A nanobody against a Vibrionaceae phage protein

The target, a phage protein or possibly one domain of it: MSEIIEQIEWLKRQFSSEAKKVRTNARERINYTYYKRVIENTKRKHPNDPLLDGLDVLLFEFYMLAEEYNG

The starting binder, a nanobody (VHH): QVQLQESGGGLVQAGGSLRLSCAASGRSISNYIMGWFRQAPGKEREFVAAILASSGNAYDADSVKGRFAISRDNAKNTVYLQMNSLKPEDTAVYYCAANRMYRDSGSDRVEAYWGQGTQVTVSS

Predicted starting complex, target first:
């Protein structure tokens, strides 16, 4: 339980940092494939944890908005 | 290649309801995370709701929680946004979005698609 919470908090910090970079630098992009892979690996260790769905949604939100911003 | 076409927007009184549709063509949406975003005049586009491919679970932004519900019908290749208890601040262009990652020849590939948008205007 604490391991998954730590992983989630780490991912939230990474997503926040990536979003800030995109907002401050028009040529920055979110490393979607890396973060999606990390989420998928975490899901294999903790299947059906609803907190991991929240990370998928955050990544989706940030990626889609970054693509609209940079595109 | 996926094309997304929103429909169902229009003018509605505050407190009313609308149902938006997003018809997808080109590929089945069953493996895509699907979502709705909106953009009011002079504001940045913002997240409204998403429905995950793997779990099928739906998630809503806090500003619409309890009032909007996203759903998916894979047989019709369509995503819906049921909007209830509408407020003037919900006035915006609503965009459908689709996203997935897949492996092709040992490499991860990302697909992302936007619809053209449908206007929702909520009058007081």
């Amino acid at each position: 339980m604490s391991e998954i919470i730590e992983q989630i908090e780490w991912l939230k910090r990474q997503f926040s940092s990536e979003a800030k970079k995109v907002r401050t630098n028009a040529r920055e992009r979110i490393n979607y494939t890396y973060y999606k892979r990390v989420i998928e690996n975490t899901k294999r260790k903790h299947p059906n944890d609803p907190l991991l769905d929240g990370l998928d949604v955050l990544l989706f939100e940030f990626y889609m908005l970054a693509e609209e911003y940079n595109g | 290649q996926v094309q997304l076409q929103e429909s169902g927007g229009g003018l509605v009184q505050a407190g009313g309801s609308l149902r938006l549709s997003c018809a997808a063509s080109g590929r089945s949406i069953s493996n895509y995370i699907m979502g709705w975003f909106r953009q009011a005049p002079g504001k940045e586009r913002e997240f409204v709701a998403a429905i995950l491919a793997s779990s099928g679970n739906a998630y809503d932004a806090d500003s619409v929680k309890g009032r909007f519900a996203i759903s998916r019908d894979n047989a019709k290749n369509t995503v819906y946004l049921q909007m209830n208890s509408l407020k003037p601040e919900d006035t915006a262009v609503y965009y459908c979005a689709a996203n997935r990652m897949y492996r092709d020849s040992g490499s991860d590939r990302v697909e992302a698609y936007w619809g053209q948008g449908t206007q929702v205007t909520v009058s007081s």

The site is mostly helical. The target's V57, F60, Y63, M64 and L65 form a largely hydrophobic surface, flanked by its acidic D53, D56, E61 and E68. Its Y32, T33, K36 and R37 make a neighbouring patch facing the nanobody's CDR3 loop.

All structures and binding outcomes here come from computer prediction, not experiment. Numbering is sequential along each chain, and "position" always refers to the binder. Each candidate is built from and compared with the reference, the best design so far.

1. The first candidate changes I to D at position 33 and N to L at position 99. Both old residues contact target F60, and N99 also meets M64 and hydrogen-bonds to Y32. The pair is a predicted gain for binding and becomes the reference. D33 stays against F60, while L99 gives up the hydrogen bond but adds target Y63. Leucine plausibly suits these nonpolar surroundings, though neither mutation is tested alone.

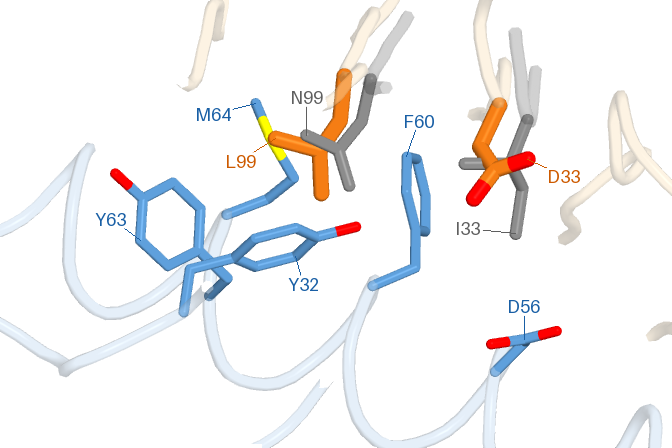
N to L at position 99 and I to D at 33 near target Y32, F60, Y63 and M64, with old side chains gray, new ones orange and target residues blue. Throughout, dashed lines are the polar contacts of just the one model drawn; some don't hold up in repeat predictions, and the text doesn't count them.

2. Next come M to T at position 34, L to I at 52 and M to F at 101. M34 grazes target F60, L52 lies against D53, D56 and V57, and M101 against Y32, T33 and K36. According to the model, these mutations increase binding, and all are carried forward. T34 and I52 keep the old contacts, while F101 also reaches target L59 and Y63. Its ring may fill the space between the two patches better.

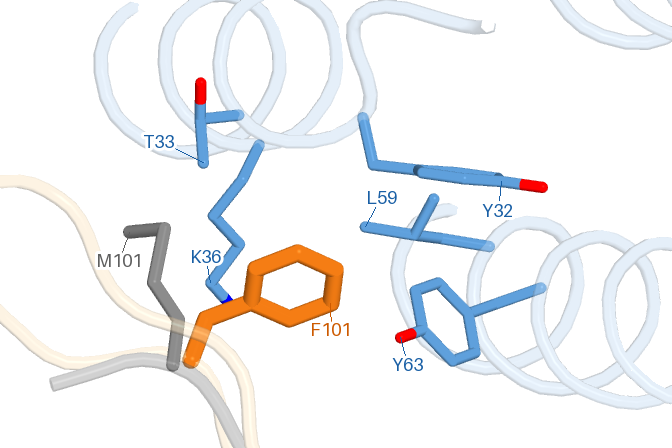
M to F at position 101, with target Y32, T33, K36, L59 and Y63.

3. This candidate changes D to Y at position 33, I to L at 52 and F to D at 101. D33 sits by target D56 and F60, I52 on D53, D56 and V57, and F101 spans both patches. In this variant, the predicted association is far weaker than in the reference. Y33 and L52 keep the same neighbours, but D101 finds no stable partner, and binder D108 loses its salt bridge to target R37. Losing the ring's packing is a likely cause.

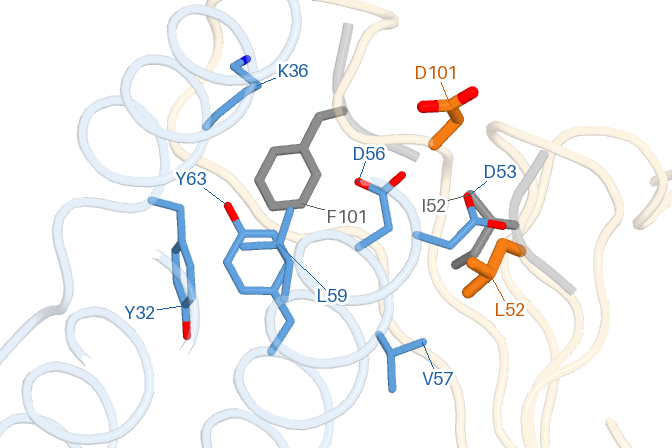
I to L at position 52 and F to D at 101, with target Y32, K36, D53, D56, V57, L59 and Y63.

4. Here L goes to M at position 99, which contacts target F60, Y63 and M64, and F to W at 101, which spans both patches. The pair is predicted to be roughly binding-neutral, so the reference stays. M99 retains target F60 and Y63, and W101 retains Y32, K36 and L59. Similar chemistry seems to preserve the packing that matters.

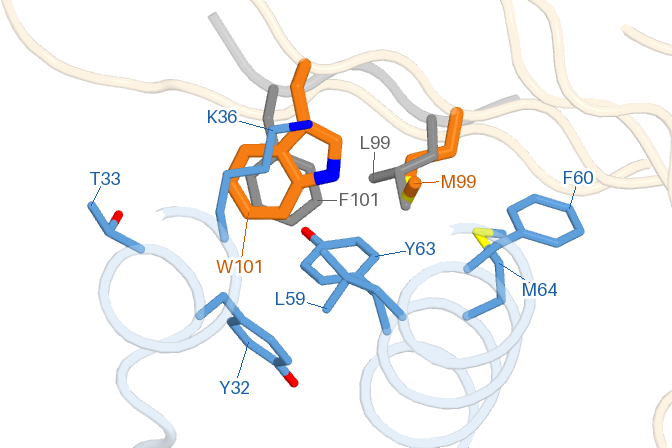
L to M at position 99 and F to W at 101, with target Y32, K36, L59, F60 and Y63.

5. The mutations are G to K at position 35, which barely reaches target F60, and I to R at 52, which rests on D53, D56 and V57. According to the model, they sharply decrease binding and are dropped. No reliable complex emerges, so the new contacts are unknown. Long charged side chains may not fit here, despite the nearby acids.

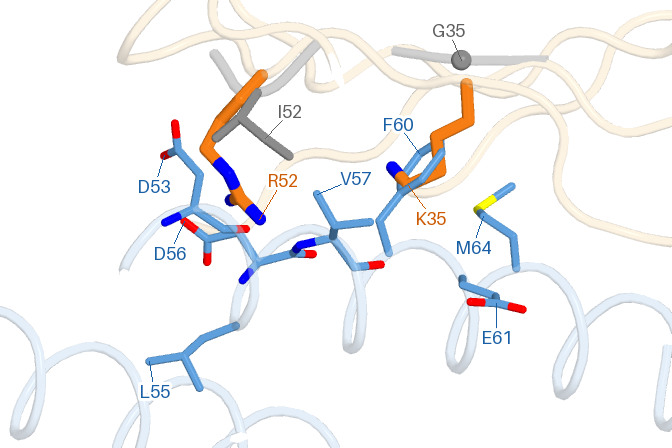
G to K at position 35 and I to R at 52, overlaid on the reference pose near target D53, D56, V57 and F60.

6. This candidate changes G to Y at position 35, S to K at 55 and L to W at 99. G35 skims target F60, S55 hydrogen-bonds to D53, and L99 contacts F60, Y63 and M64. The modelled interaction is much weaker than in the reference. Both new rings touch F60, but the S55 hydrogen bond disappears, and binder F37 and R45 lose target L65. Added bulk may push the framework away.

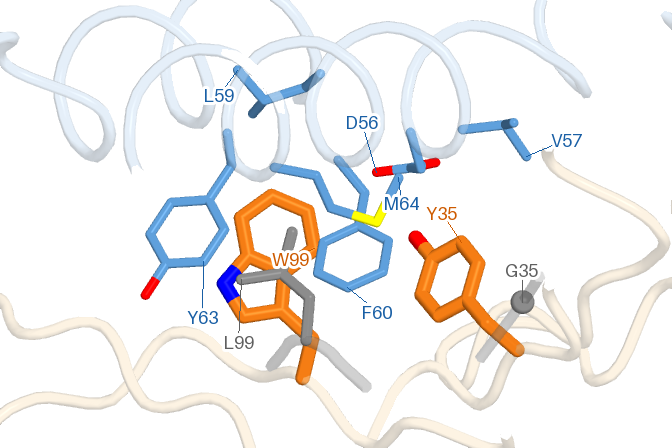
G to Y at position 35 and L to W at 99, with target V57, L59, F60 and Y63.

7. Now D goes to Y at position 33, Y to F at 59 and D to F at 108. D33 neighbours target D56 and F60, Y59 hydrogen-bonds to D53, and D108 pairs with R37. The set is a large predicted loss for binding. Y33 hydrogen-bonds to target K36 and D56, and F108 lies against Y32, T33 and K36. These additions apparently cannot replace the lost hydrogen bond and salt bridge.

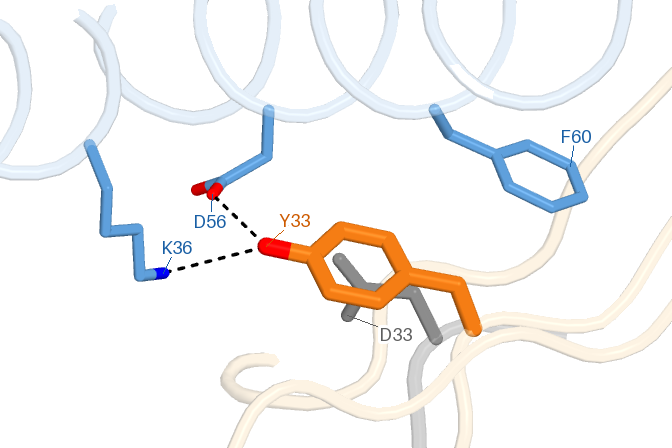
D to Y at position 33, with target K36, D56 and F60.

8. The mutations are T to V at position 34, F to V at 101 and V to T at 110. T34 grazes target F60, F101 spans both patches, and V110 touches Y63. According to the model, they greatly decrease binding. V34 and T110 keep their neighbours, but V101 reaches only target K36, suggesting that valine is too short.

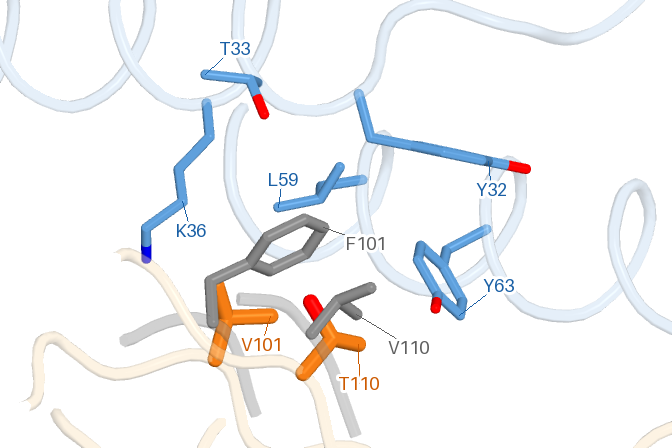
F to V at position 101 and V to T at 110, with target Y32, T33, K36, L59 and Y63.

9. This candidate changes R to W at position 103, A to G at 112 and Y to A at 113. R103 lies near the similarly charged target R37, A112 contacts Y63 and M64, and Y113 brushes M64. Predicted binding is stronger than in the reference, which this candidate replaces. W103 lies against target T33, K36 and R37, while G112 and A113 make only glancing contact. Trading repulsion for aromatic packing is the likeliest explanation, although no mutation is isolated.

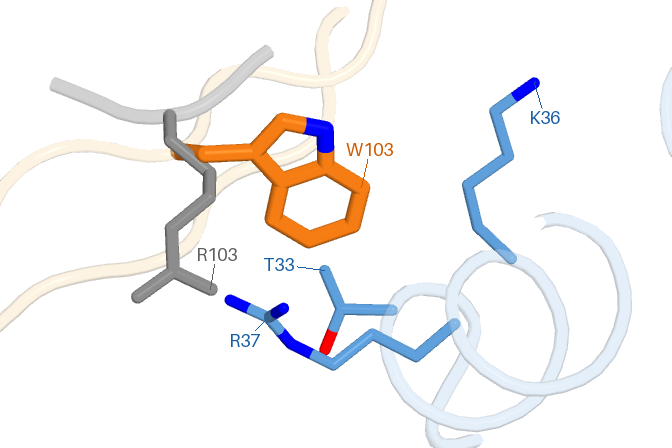
R to W at position 103, with target T33, K36 and R37.

10. Next are Y to F at position 59, A to R at 97 and W to Y at 103. Y59 hydrogen-bonds to target D53, A97 contacts F60 and M64, and W103 covers T33, K36 and R37. Together they are a predicted loss for binding. R97 gains a salt bridge to target E68 but leaves F60, F59 lacks the hydrogen-bonding hydroxyl, and Y103 makes no lasting contact. The new charge pair seems insufficient compensation.

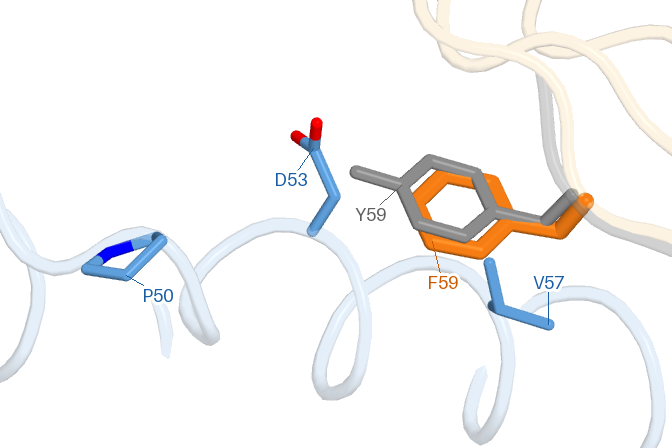
Y to F at position 59, with target P50, D53 and V57.

11. Here G goes to E at position 35, Y to L at 59 and A to I at 98. G35 and A98 only skim target F60, A98 also brushes M64, and Y59 contacts D53 and V57. According to the model, binding falls steeply. The complex cannot be placed with confidence, so any reason is tentative, but crowding near F60 and losing the hydrogen bond to D53 could both contribute.

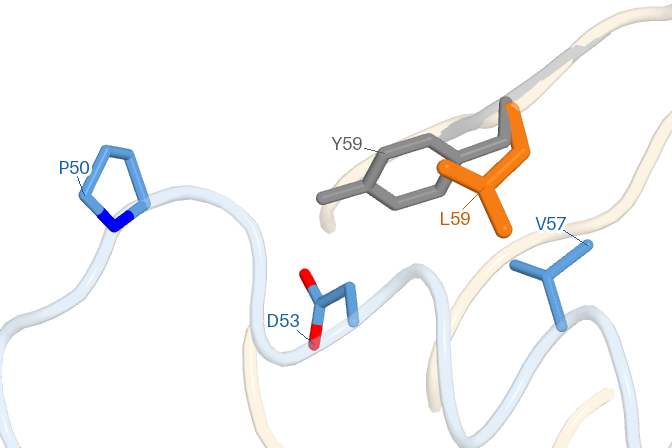
Y to L at position 59, overlaid on the reference pose near target P50, D53 and V57.

12. This candidate changes A to L at position 97, F to I at 101 and D to N at 108. A97 contacts target F60 and M64, F101 touches Y32, T33, K36 and L59, and D108 pairs with R37. The predicted association is far weaker than in the reference. I101 keeps those neighbours, and N108 trades the salt bridge for a hydrogen bond. L97 adds target Y63, but the framework loses contacts with E61 and L65, perhaps because leucine wedges the surfaces apart.

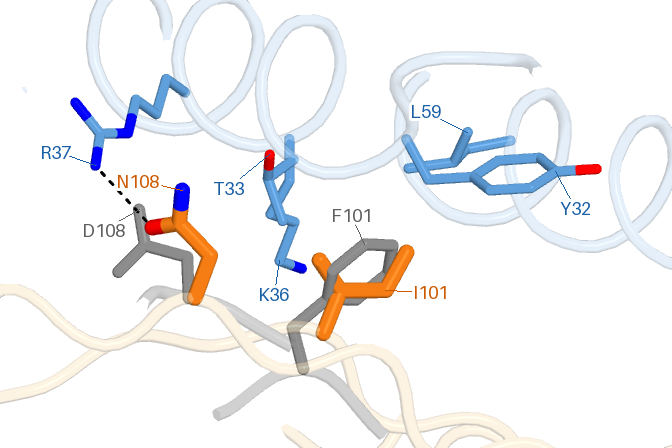
F to I at position 101 and D to N at 108, with target Y32, T33, K36, R37 and L59.

13. The mutations are D to I at position 33, beside target D56 and F60, with F to D at 101 and W to R at 103, whose rings both lie on T33 and K36. They are a large predicted loss for binding. I33 keeps the same neighbours. D101 forms a salt bridge with target K36 and R103 with E40, while binder D108 loses R37. Exposed charge pairs probably substitute poorly for buried aromatic surface.

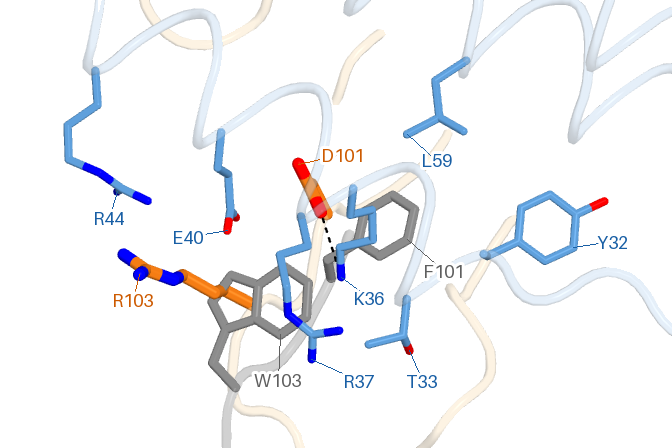
F to D at position 101 and W to R at 103, with target Y32, T33, K36, R37 and E40.

14. Now A goes to F at position 97, against target F60 and M64, and R to Q at 109, which grazes T33. According to the model, the pair strongly decreases binding. Both keep their neighbours, but binder F37 and R45 again lose target L65. With position 109 so peripheral, excess bulk at 97 is the likelier cause.

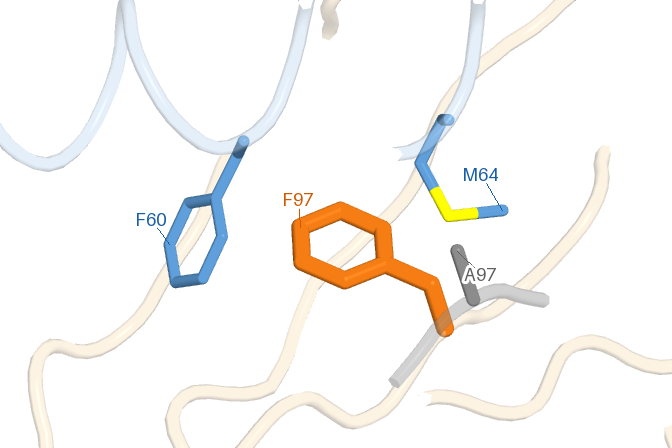
A to F at position 97, with target F60 and M64.

15. This candidate changes A to I at position 97, A to Y at 98 and A to F at 113. A97 contacts target F60 and M64, which A98 only skims, and A113 brushes M64. The modelled interaction is much weaker than in the reference. I97 adds target Y63, neither new ring finds a steady partner, and binder F37 loses F60 and E61. The extra volume may disturb how the framework sits.

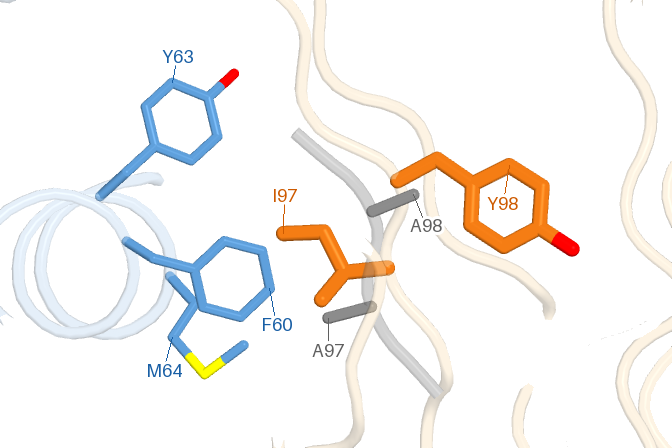
A to I at position 97 and A to Y at 98, with target F60, Y63 and M64.

16. The mutations are A to I at position 97, D to E at 108 and G to N at 112. A97 contacts target F60 and M64, D108 meets T33 and R37, and G112 grazes Y63. The set is a large predicted loss for binding. E108 keeps the salt bridge and N112 hydrogen-bonds to target Y63, but binder R45 loses L65, and F101 and W103 lose T33. These shifts do not fully explain so large a drop, though crowding at 97 is again plausible.

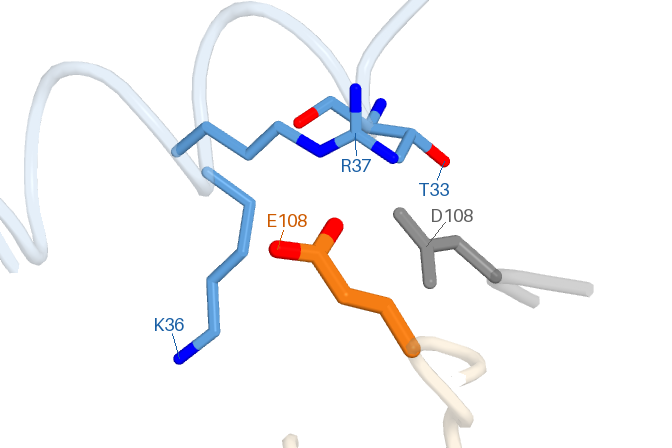
D to E at position 108, with target T33, K36 and R37.

The best design is candidate 9, which also carries the mutations of candidates 1 and 2. It is predicted to bind far better than the start, with a confidently modelled interface.

Its sequence: QVQLQESGGGLVQAGGSLRLSCAASGRSISNYDTGWFRQAPGKEREFVAAIIASSGNAYDADSVKGRFAISRDNAKNTVYLQMNSLKPEDTAVYYCAALRFYWDSGSDRVEGAWGQGTQVTVSS

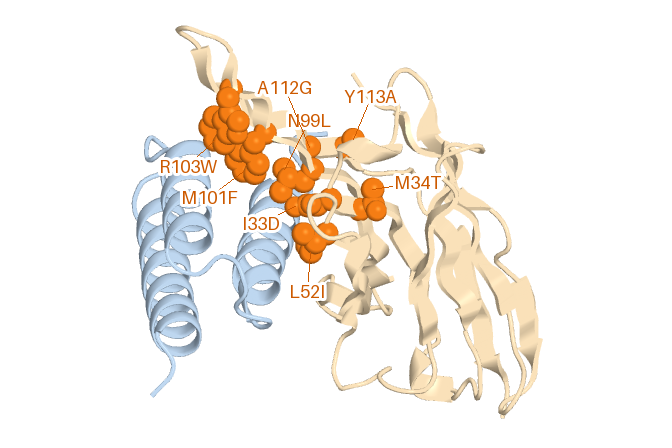
The final complex, with the target pale blue, the binder pale orange and side chains that differ from the start as orange spheres.

The predictions favor a binder that fits closely over target F60, Y63, M64 and L65, using framework F37, R45, F47 and W114 and a medium-sized nonpolar residue, L or M, at position 99. They favor a large aromatic at 101, F or W, to join target Y32 and K36 to L59, and W at 103 against T33, K36 and R37. Polar anchors complete the interface: binder S55, N57 and Y59 hydrogen-bond to target D53, and binder D108 pairs with R37. D at 33 is also favored, though its closeness to target D56 leaves the reason unclear.

The predictions argue against enlarging binder G35 or A97, putting a short or acidic residue at 101, removing the hydroxyl at 59, or trading aromatic packing for new salt bridges. Because mutations always come in groups, these are patterns across candidates rather than proven single effects.